User: My target is an HPr-rel-A system PqqD family peptide chaperone from Undibacterium. Where does this antibody Fv sit on it?

Target: MSHIIKKNPPLSPLWSLASPAQLCIRVWEDDETAVVYDARSGDTHLIEPLGLAILSLLRDEPHNIASINLQLTSLYAPEDHVSIFDLIPTVLRDMHDVGLIVEIPA

Starting design: VH: EVQLVESGGGLVQPGGSLRLSCAASGFTPAISKVHWVRQAPGKGLEWVASIYLFVDNTYYADSVKGRFTISADTSKNTAYLQMNSLRAEDTAVYYCARAIYHSGTYYLAYWGQGTLVTVSS VL: DIQMTQSPSSLSASVGDRVTITCRASQSTRNGVAWYQQKPGKAPKLLIYSDDYLQSGVPSRFSGSRSGTDFTLTISSLQPEDFATYYCQQRSNGRLTFGQGTKVEIK

Computed backbone of the complex, before any changes:
Amino acid sequence: MSHIIKKNPPLSPLWSLASPAQLCIRVWEDDETAVVYDARSGDTHLIEPLGLAILSLLRDEPHNIASINLQLTSLYAPEDHVSIFDLIPTVLRDMHDVGLIVEIPA
Amino acid sequence: EVQLVESGGGLVQPGGSLRLSCAASGFTPAISKVHWVRQAPGKGLEWVASIYLFVDNTYYADSVKGRFTISADTSKNTAYLQMNSLRAEDTAVYYCARAIYHSGTYYLAYWGQGTLVTVSS
Amino acid sequence: DIQMTQSPSSLSASVGDRVTITCRASQSTRNGVAWYQQKPGKAPKLLIYSDDYLQSGVPSRFSGSRSGTDFTLTISSLQPEDFATYYCQQRSNGRLTFGQGTKVEIK
Repeated sequence: MSHIIKKNPPLSPLWSLASPAQLCIRVWEDDETAVVYDARSGDTHLIEPLGLAILSLLRDEPHNIASINLQLTSLYAPEDHVSIFDLIPTVLRDMHDVGLIVEIPA
Repeated sequence: EVQLVESGGGLVQPGGSLRLSCAASGFTPAISKVHWVRQAPGKGLEWVASIYLFVDNTYYADSVKGRFTISADTSKNTAYLQMNSLRAEDTAVYYCARAIYHSGTYYLAYWGQGTLVTVSS
Repeated sequence: DIQMTQSPSSLSASVGDRVTITCRASQSTRNGVAWYQQKPGKAPKLLIYSDDYLQSGVPSRFSGSRSGTDFTLTISSLQPEDFATYYCQQRSNGRLTFGQGTKVEIK
């Protein structure tokens, strides 16, 4: 009970696309799964619909987790909100680990 | 709140051209996919075109392929439908729409009020 | 493309009636069906998505179901505001297909 109130969520880094001109993204029509070819490394990555939604936000401007959550509220059915928002930190980490996104100073 | 506003409709002669706009607000500042759906007077709904702005993917109904071009300007949160070689059968109210996503697919939850295009001599 | 055959094209009903509208897809797909309501002079309004999920603000008298390639919209007790045209919609390969619509009229 001693920690039932949080004043603010922890600050998180701003995320941005690593090299937008060198990422080639193709979306499959049926499942909206994307394949990202990274011309810098020659690697190909399979990106699930949530990752694609995040990448589309980051193409417009940098975002932190809180602003990503806010933007995705209107894009997803309410039944999906808890599961989607719980996954976002993992999706960001995975995309960062493979070089698709970078952390920039807040 | 999400709002979509279509504009650019009007009267045009057969063979003419017209450009429709769909301005979105209430999204800070994302356009992922925009859809155009039309309805001829007294008729049902007909999907026309879609654009997935993040990737260079566009989709067209067979009835408009080669004549219509969908595009967007993400900095203005606005999509466009360039309509060329217009025919009488293109006369309709044109709606733009955006989706909610559920279970790996999407459904058109947000609609504008429509803009009327009349193709007549 | 998947064709969506909607029936009936129109029906007459009284307030309080149970109304059923059916769509049949020309082939099987994993994607769910959406149902839309449209009143004269207005944009369509999403009622049901993913076969049987109600959109926010939609009354519980509306329900949807699927059996194979057959999809059903049911209004359990028709209200005055439910007199409208209803459309089903399917998506495949990035393309959208609407049924022809069902006009629900006052008897």

Reply: The site combines hydrophobic patches, around I25, V27 and L52 and around L75 to A77, with acidic stretches at E29 to E32 and E79 to D80. VH covers the hydrophobic patches, and both chains reach the acidic ones. All structures and binding effects here are computed, and none has been tested experimentally.

Binder residues carry VH or VL, and residues without a prefix are the target's. Numbering is sequential along each chain.

User: Would VH S32->T disrupt binding to the target?

Reply: No, predicted binding looks undisturbed. This CDR-H1 serine only grazes L75, and threonine makes no lasting contact. VH Y106 and VL R91 gain polar contacts with D31 without clear benefit, so the starting design remains the current lead.

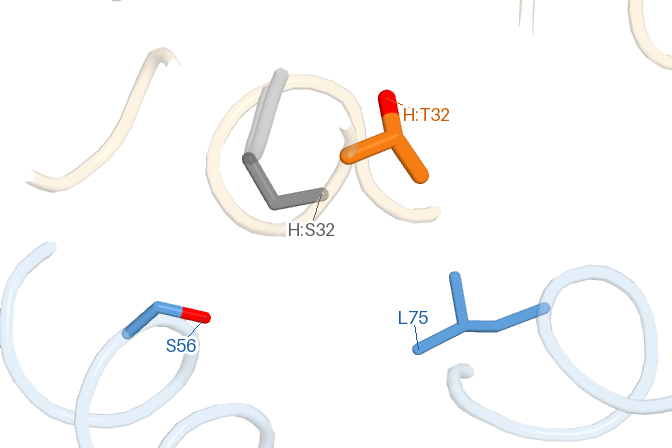
VH S32->T near S56 and L75, with the old side chain gray, the new one orange and target residues blue. The close-ups each come from a single predicted structure, whose polar contacts are dashed; some don't hold up in repeat predictions, and the text doesn't count them.

User: Characterise the binding outcome of VH P29->E/VH F54->Y/VH N57->Q.

Reply: Severely impaired binding is predicted. In the lead, VH F54 of CDR-H2 nestles among I25, L52, L55, S56 and R59, VH N57 hydrogen-bonds to the V27 backbone, and VH P29 brushes Q71. The variant cannot be placed reliably on the target, and no single change can be blamed.

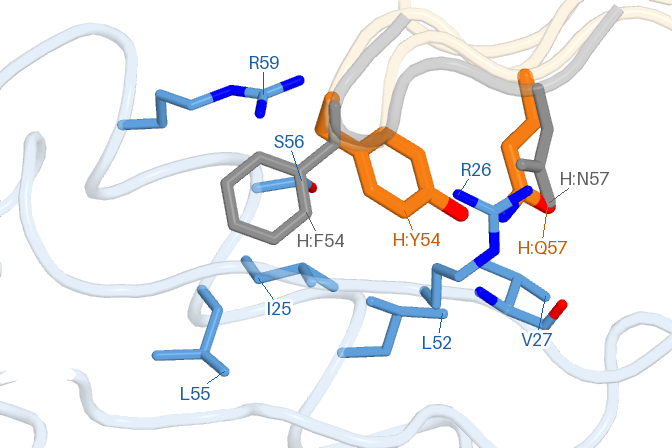
VH F54->Y/VH N57->Q with I25, V27, L52 and R59.

User: Does VH T28->L/VH F54->L/VL G94->H render the binder less effective?

Reply: No, it is predicted to be about equally effective. VH L28 loses threonine's hydrogen bond to Q71, and the smaller VH L54 retains only L52 and S56. In CDR-L3, VL H94 bonds to the E29 backbone and rests against D30 and D31. Gains may offset losses, and the lead stands.

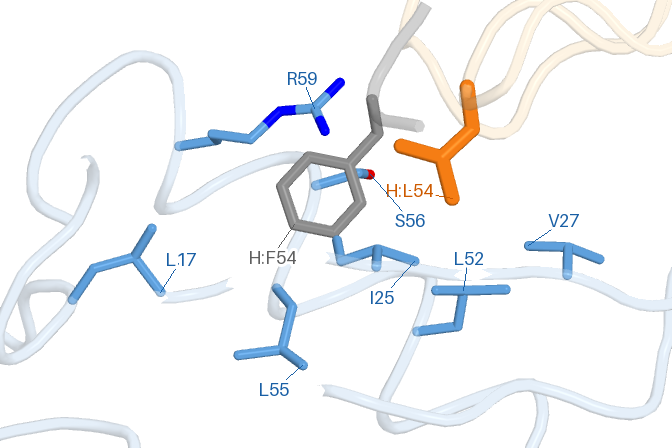
VH F54->L with I25, L52, L55, S56 and R59.

User: Is VH Y52->N something I'd regret ordering, binding-wise?

Reply: Not really; predicted binding is about the same. This CDR-H2 position trades aromatic packing against V27 and L52 for a hydrogen bond to D31, while VH F54 loses some packing. New polar contacts may compensate, but the change is not kept.

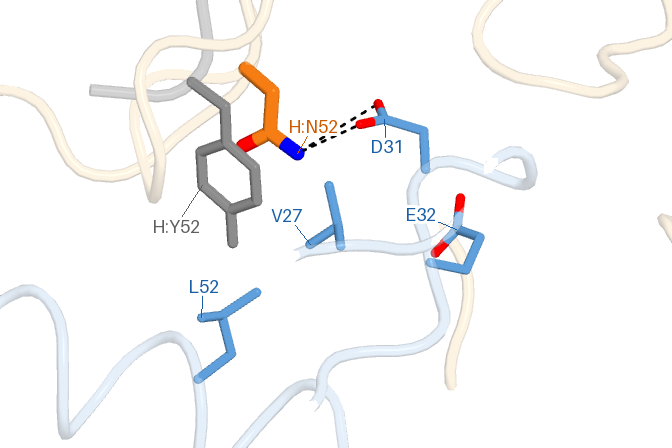
VH Y52->N with V27, D31, E32 and L52.

User: Would VH Y101->A/VH G104->N/VL N93->H disrupt binding?

Reply: Yes, modelled binding weakens. In CDR-H3, VH A101 keeps the backbone hydrogen bonds to L75 and A77 but lacks tyrosine's packing against L75. The other two positions have little target contact before or after. The missing ring is a plausible cause, though this round does not isolate it.

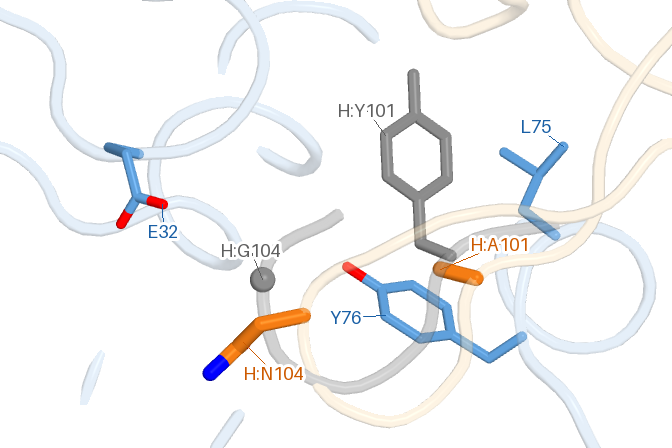
VH Y101->A/VH G104->N with E32, L75 and Y76.

User: Characterise the outcome of VH S32->G/VH I100->K/VL S92->L.

Reply: Essentially unchanged binding is predicted, so the lead stays. VH I100 in CDR-H3 lies against L75 and A77, whereas lysine lies against Y76 and A77. Neither VH G32 nor VL L92 engages the target steadily.

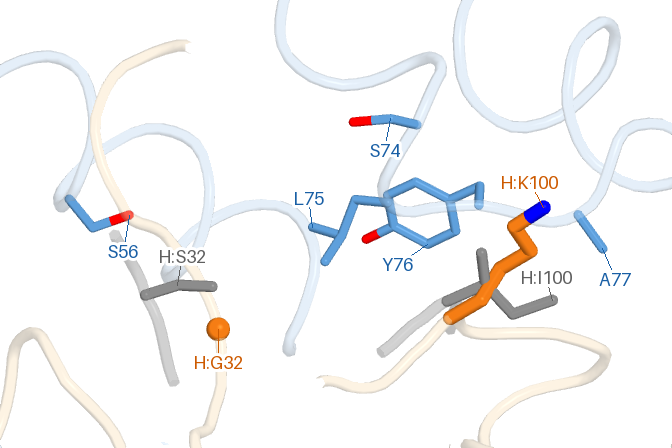
VH I100->K/VH S32->G with S56, L75, Y76 and A77.

User: Does VH I100->R make the binder less effective?

Reply: No, it is predicted to be more effective, and becomes the current lead. Arginine also shifts the packing from L75 and A77 to Y76 and A77. Its charge may suit this acidic site, but lysine made the same contacts in a three-change round with no gain, so the contacts do not explain the advantage.

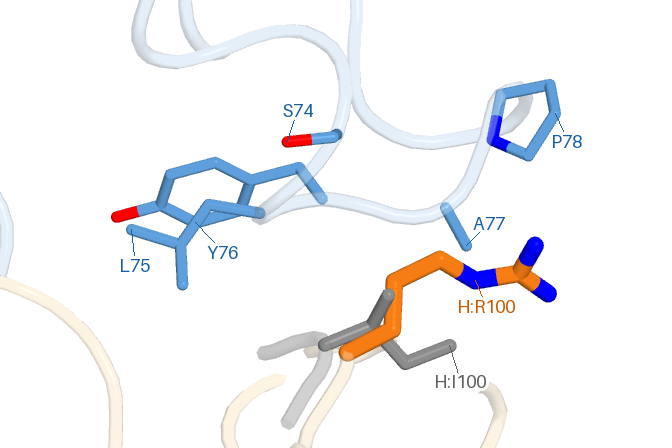
VH I100->R beside S74 to P78.

User: Would I regret ordering VL N31->Y?

Reply: No, it improves predicted binding and joins the current lead. The CDR-L1 asparagine has no stable contact, while the longer tyrosine just reaches D30 and E32. Neighbouring VL R30 gains a salt bridge to E32, so part of the benefit may be indirect.

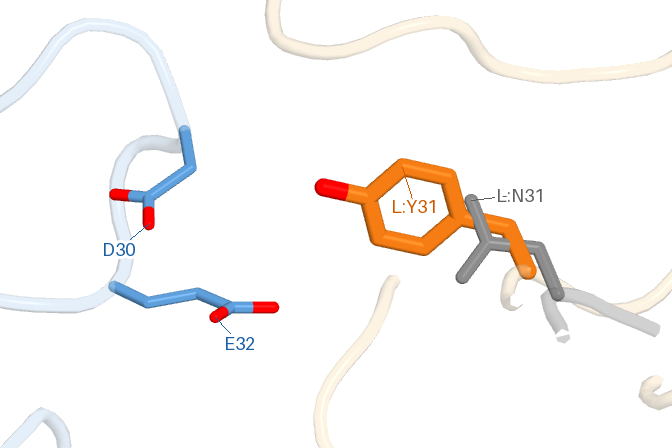
VL N31->Y with D30 and E32.

User: Would VH K33->R disrupt binding?

Reply: No, modelled binding holds level. The CDR-H1 lysine already forms a salt bridge with D31. Arginine preserves it and adds a hydrogen bond to that residue's backbone. Either positive side chain seems sufficient, and lysine stays.

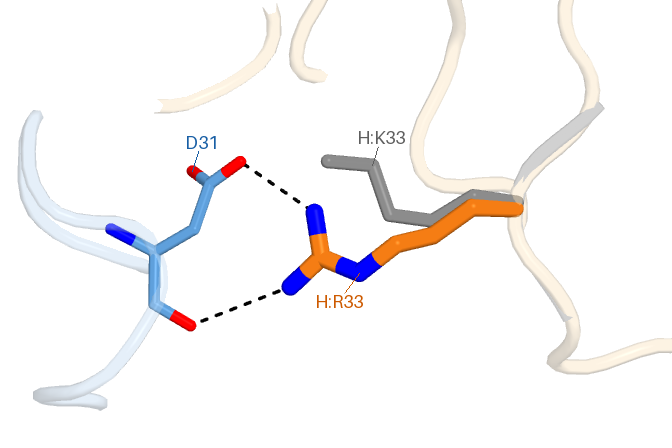
VH K33->R beside D31.

User: How would you characterise VH T28->Y/VL Y49->Q/VL R91->S?

Reply: Impaired binding is predicted. VH Y28 reaches L57 and hydrogen-bonds to D60, where threonine only skimmed Q71. However, replacing framework residue VL Y49 removes packing against A77 and a hydrogen bond to E79, and replacing VL R91 removes a bond to the D30 backbone. VH Y101 also loses its backbone bond to A77. The losses appear to outweigh the gains.

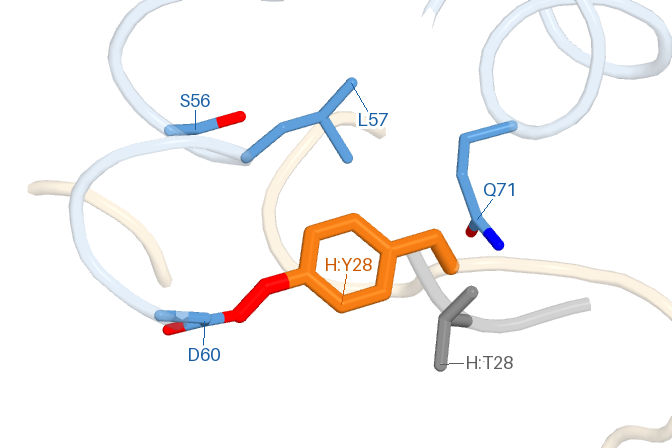
VH T28->Y with S56, L57, D60 and Q71.

User: Does VL N93->S render the binder less effective?

Reply: No; it is computed to be about as effective, and is not carried forward. The CDR-L3 asparagine rests on D30, while the shorter serine only brushes E29 and D30. Elsewhere, VL R91 gains a salt bridge to D31 and VH F54 loses touch with L55, perhaps an even trade.

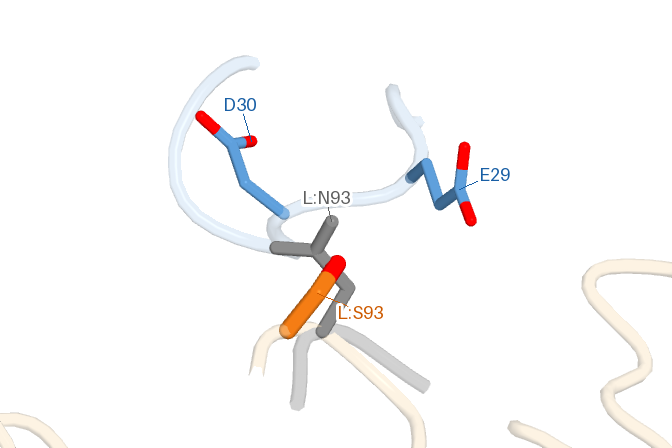
VL N93->S with E29 and D30.

User: Is VL R91->L a change I'd regret?

Reply: Probably; predicted binding gets worse. This CDR-L3 arginine hydrogen-bonds to the D30 backbone, whereas leucine finds no steady partner. A long, positive hydrogen-bond donor seems better matched to this acidic loop than a hydrocarbon side chain.

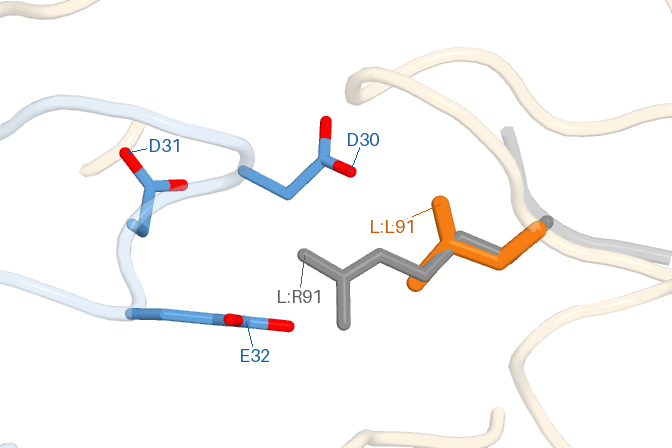
VL R91->L with D30, D31 and E32.

User: Would VH N57->I disrupt binding?

Reply: Yes, binding is expected to suffer. Isoleucine touches V27, but its side chain cannot make asparagine's hydrogen bond to that strand's backbone. The bond seems more valuable than the added packing, even with VH Y59 gaining a bond to the E29 backbone.

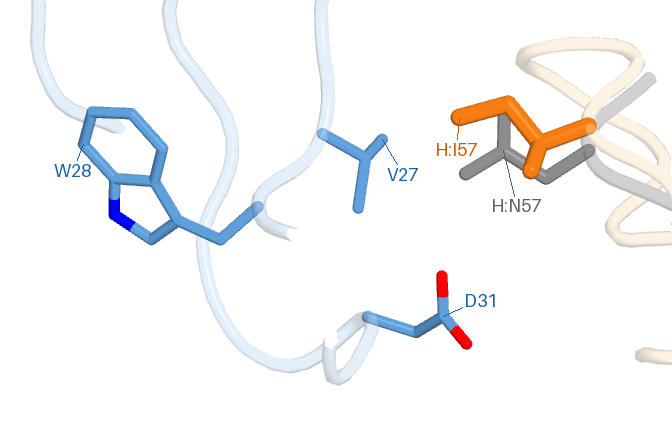
VH N57->I with V27, W28 and D31.

User: Characterise the binding outcome of VH Y110->I.

Reply: Greatly impaired binding is predicted. The CDR-H3 tyrosine leans on S74 and hydrogen-bonds to its backbone. Isoleucine does neither, probably because it lacks the reach and the hydroxyl. VH R100 also loses contact with L75, suggesting that the tyrosine helps position the loop.

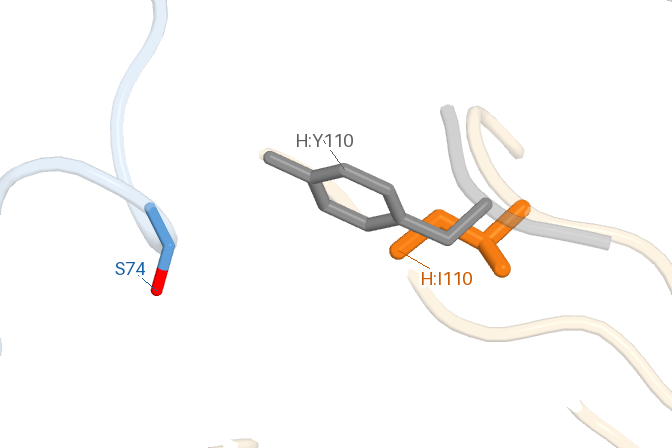
VH Y110->I beside S74.

User: Does VH Y52->F leave the binder less effective?

Reply: No; it is about equally effective in the predictions. Phenylalanine covers V27, D31 and L52 just as tyrosine does, so this hydroxyl appears dispensable. The lead keeps tyrosine.

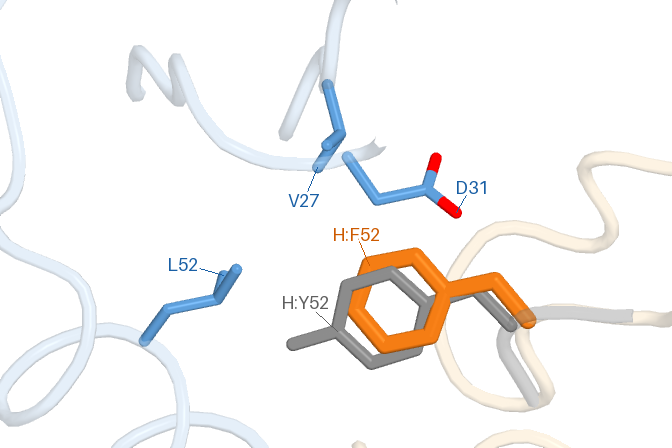
VH Y52->F with V27, D31 and L52.

User: Binding-wise, would I regret VL Y53->N?

Reply: Probably; computed binding declines. The CDR-L2 ring lies against E79, and the shorter asparagine loses that contact. VH H102 picks up contacts with E79 and D80, but apparently these do not replace the ring's broad surface.

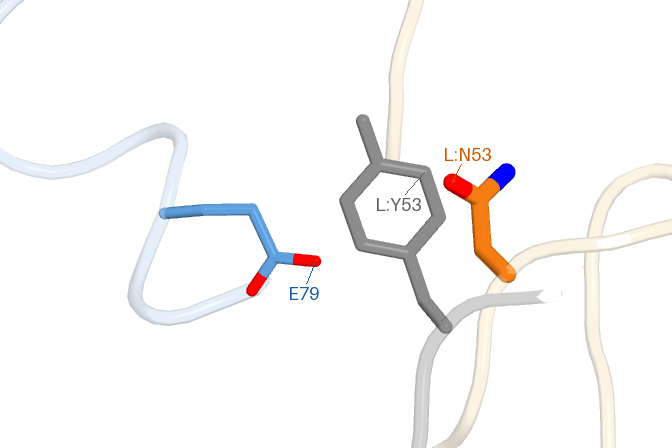
VL Y53->N beside E79.

User: Would VH T28->P/VH A30->S/VH L53->A disrupt binding?

Reply: No, it enhances predicted binding, and all three changes enter the current lead. In CDR-H1, VH P28 settles against L57 and Q71, where threonine only grazed Q71. The hydroxyl of VH S30 turns a faint contact with D60 into a hydrogen bond, and VH F27 gains packing against L75. VH A53, like the leucine, hardly meets R59. The contacts point to CDR-H1, but no change is tested alone.

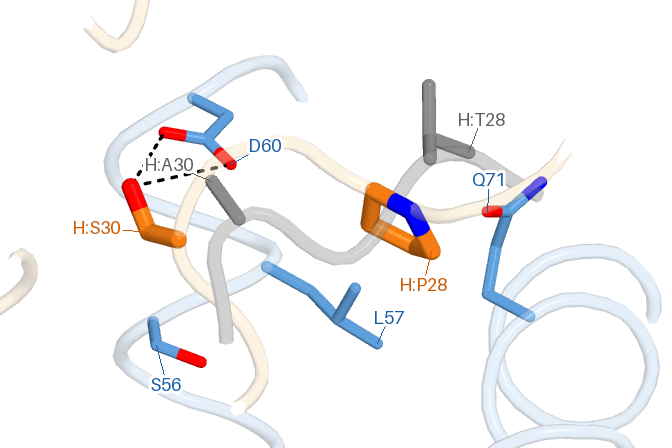
VH T28->P/VH A30->S with S56, L57, D60 and Q71.

User: Characterise the outcome of VH G104->Y.

Reply: Much weaker binding is predicted. The CDR-H3 glycine lightly touches E32, while tyrosine ends up grazing D80. Despite some new contacts, VH F27, VH P28 and VH R100 lose their packing against S74, Q71 and L75, respectively. The bulky ring may reshape the loop and shift the binder.

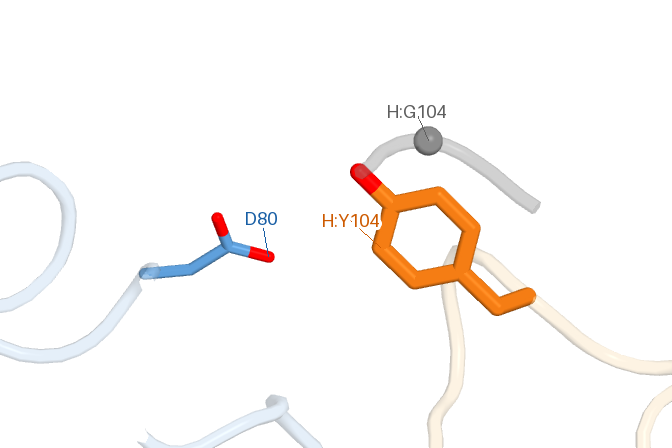
VH G104->Y near D80, with the old binder laid onto the new pose.

User: Which design comes out best overall?

Reply: The one carrying VH T28->P/VH A30->S/VH L53->A/VH I100->R/VL N31->Y. It is predicted to bind far better than the start, with a confidently modelled interface.

Final design: VH: EVQLVESGGGLVQPGGSLRLSCAASGFPPSISKVHWVRQAPGKGLEWVASIYAFVDNTYYADSVKGRFTISADTSKNTAYLQMNSLRAEDTAVYYCARARYHSGTYYLAYWGQGTLVTVSS VL: DIQMTQSPSSLSASVGDRVTITCRASQSTRYGVAWYQQKPGKAPKLLIYSDDYLQSGVPSRFSGSRSGTDFTLTISSLQPEDFATYYCQQRSNGRLTFGQGTKVEIK

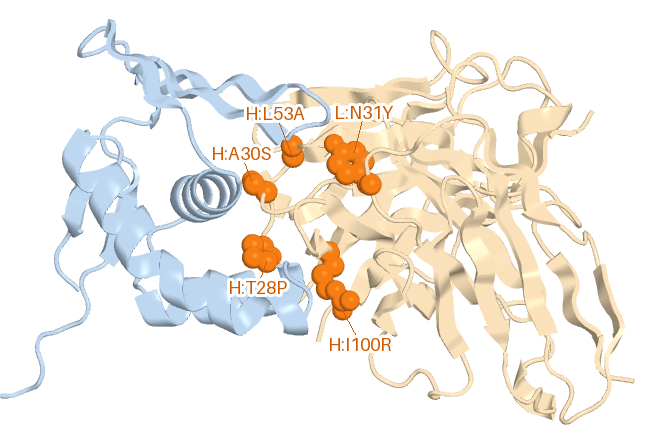
The final complex, with the target pale blue, the binder pale orange and side chains that differ from the start as orange spheres.

User: What does this target want from a binder?

Reply: The predictions favor hydrophobic packing combined with hydrogen bonds to the target's backbone. Along S74 to A77, that means arginine at VH 100 and tyrosines at VH 110 and probably VH 101. On the other hydrophobic patch, VH F54 and VH V55 supply packing while VH N57 bonds to the V27 backbone. In CDR-H1, VH P28 and VH S30 are favored as part of a group, reaching L57, Q71 and D60.

At the acidic stretches, the predictions favor positive side chains at VH 33 and VL 91, and tyrosines at VL 31, VL 53 and probably VL 49. VH 32 and VH 52 tolerate the replacements tried, and VL 93 accepts serine.

They argue against swapping the hydrogen-bonding side chains at VH 57, VH 110 or VL 91 for aliphatic ones, removing the ring at VL 53, or putting a bulky ring in place of VH G104.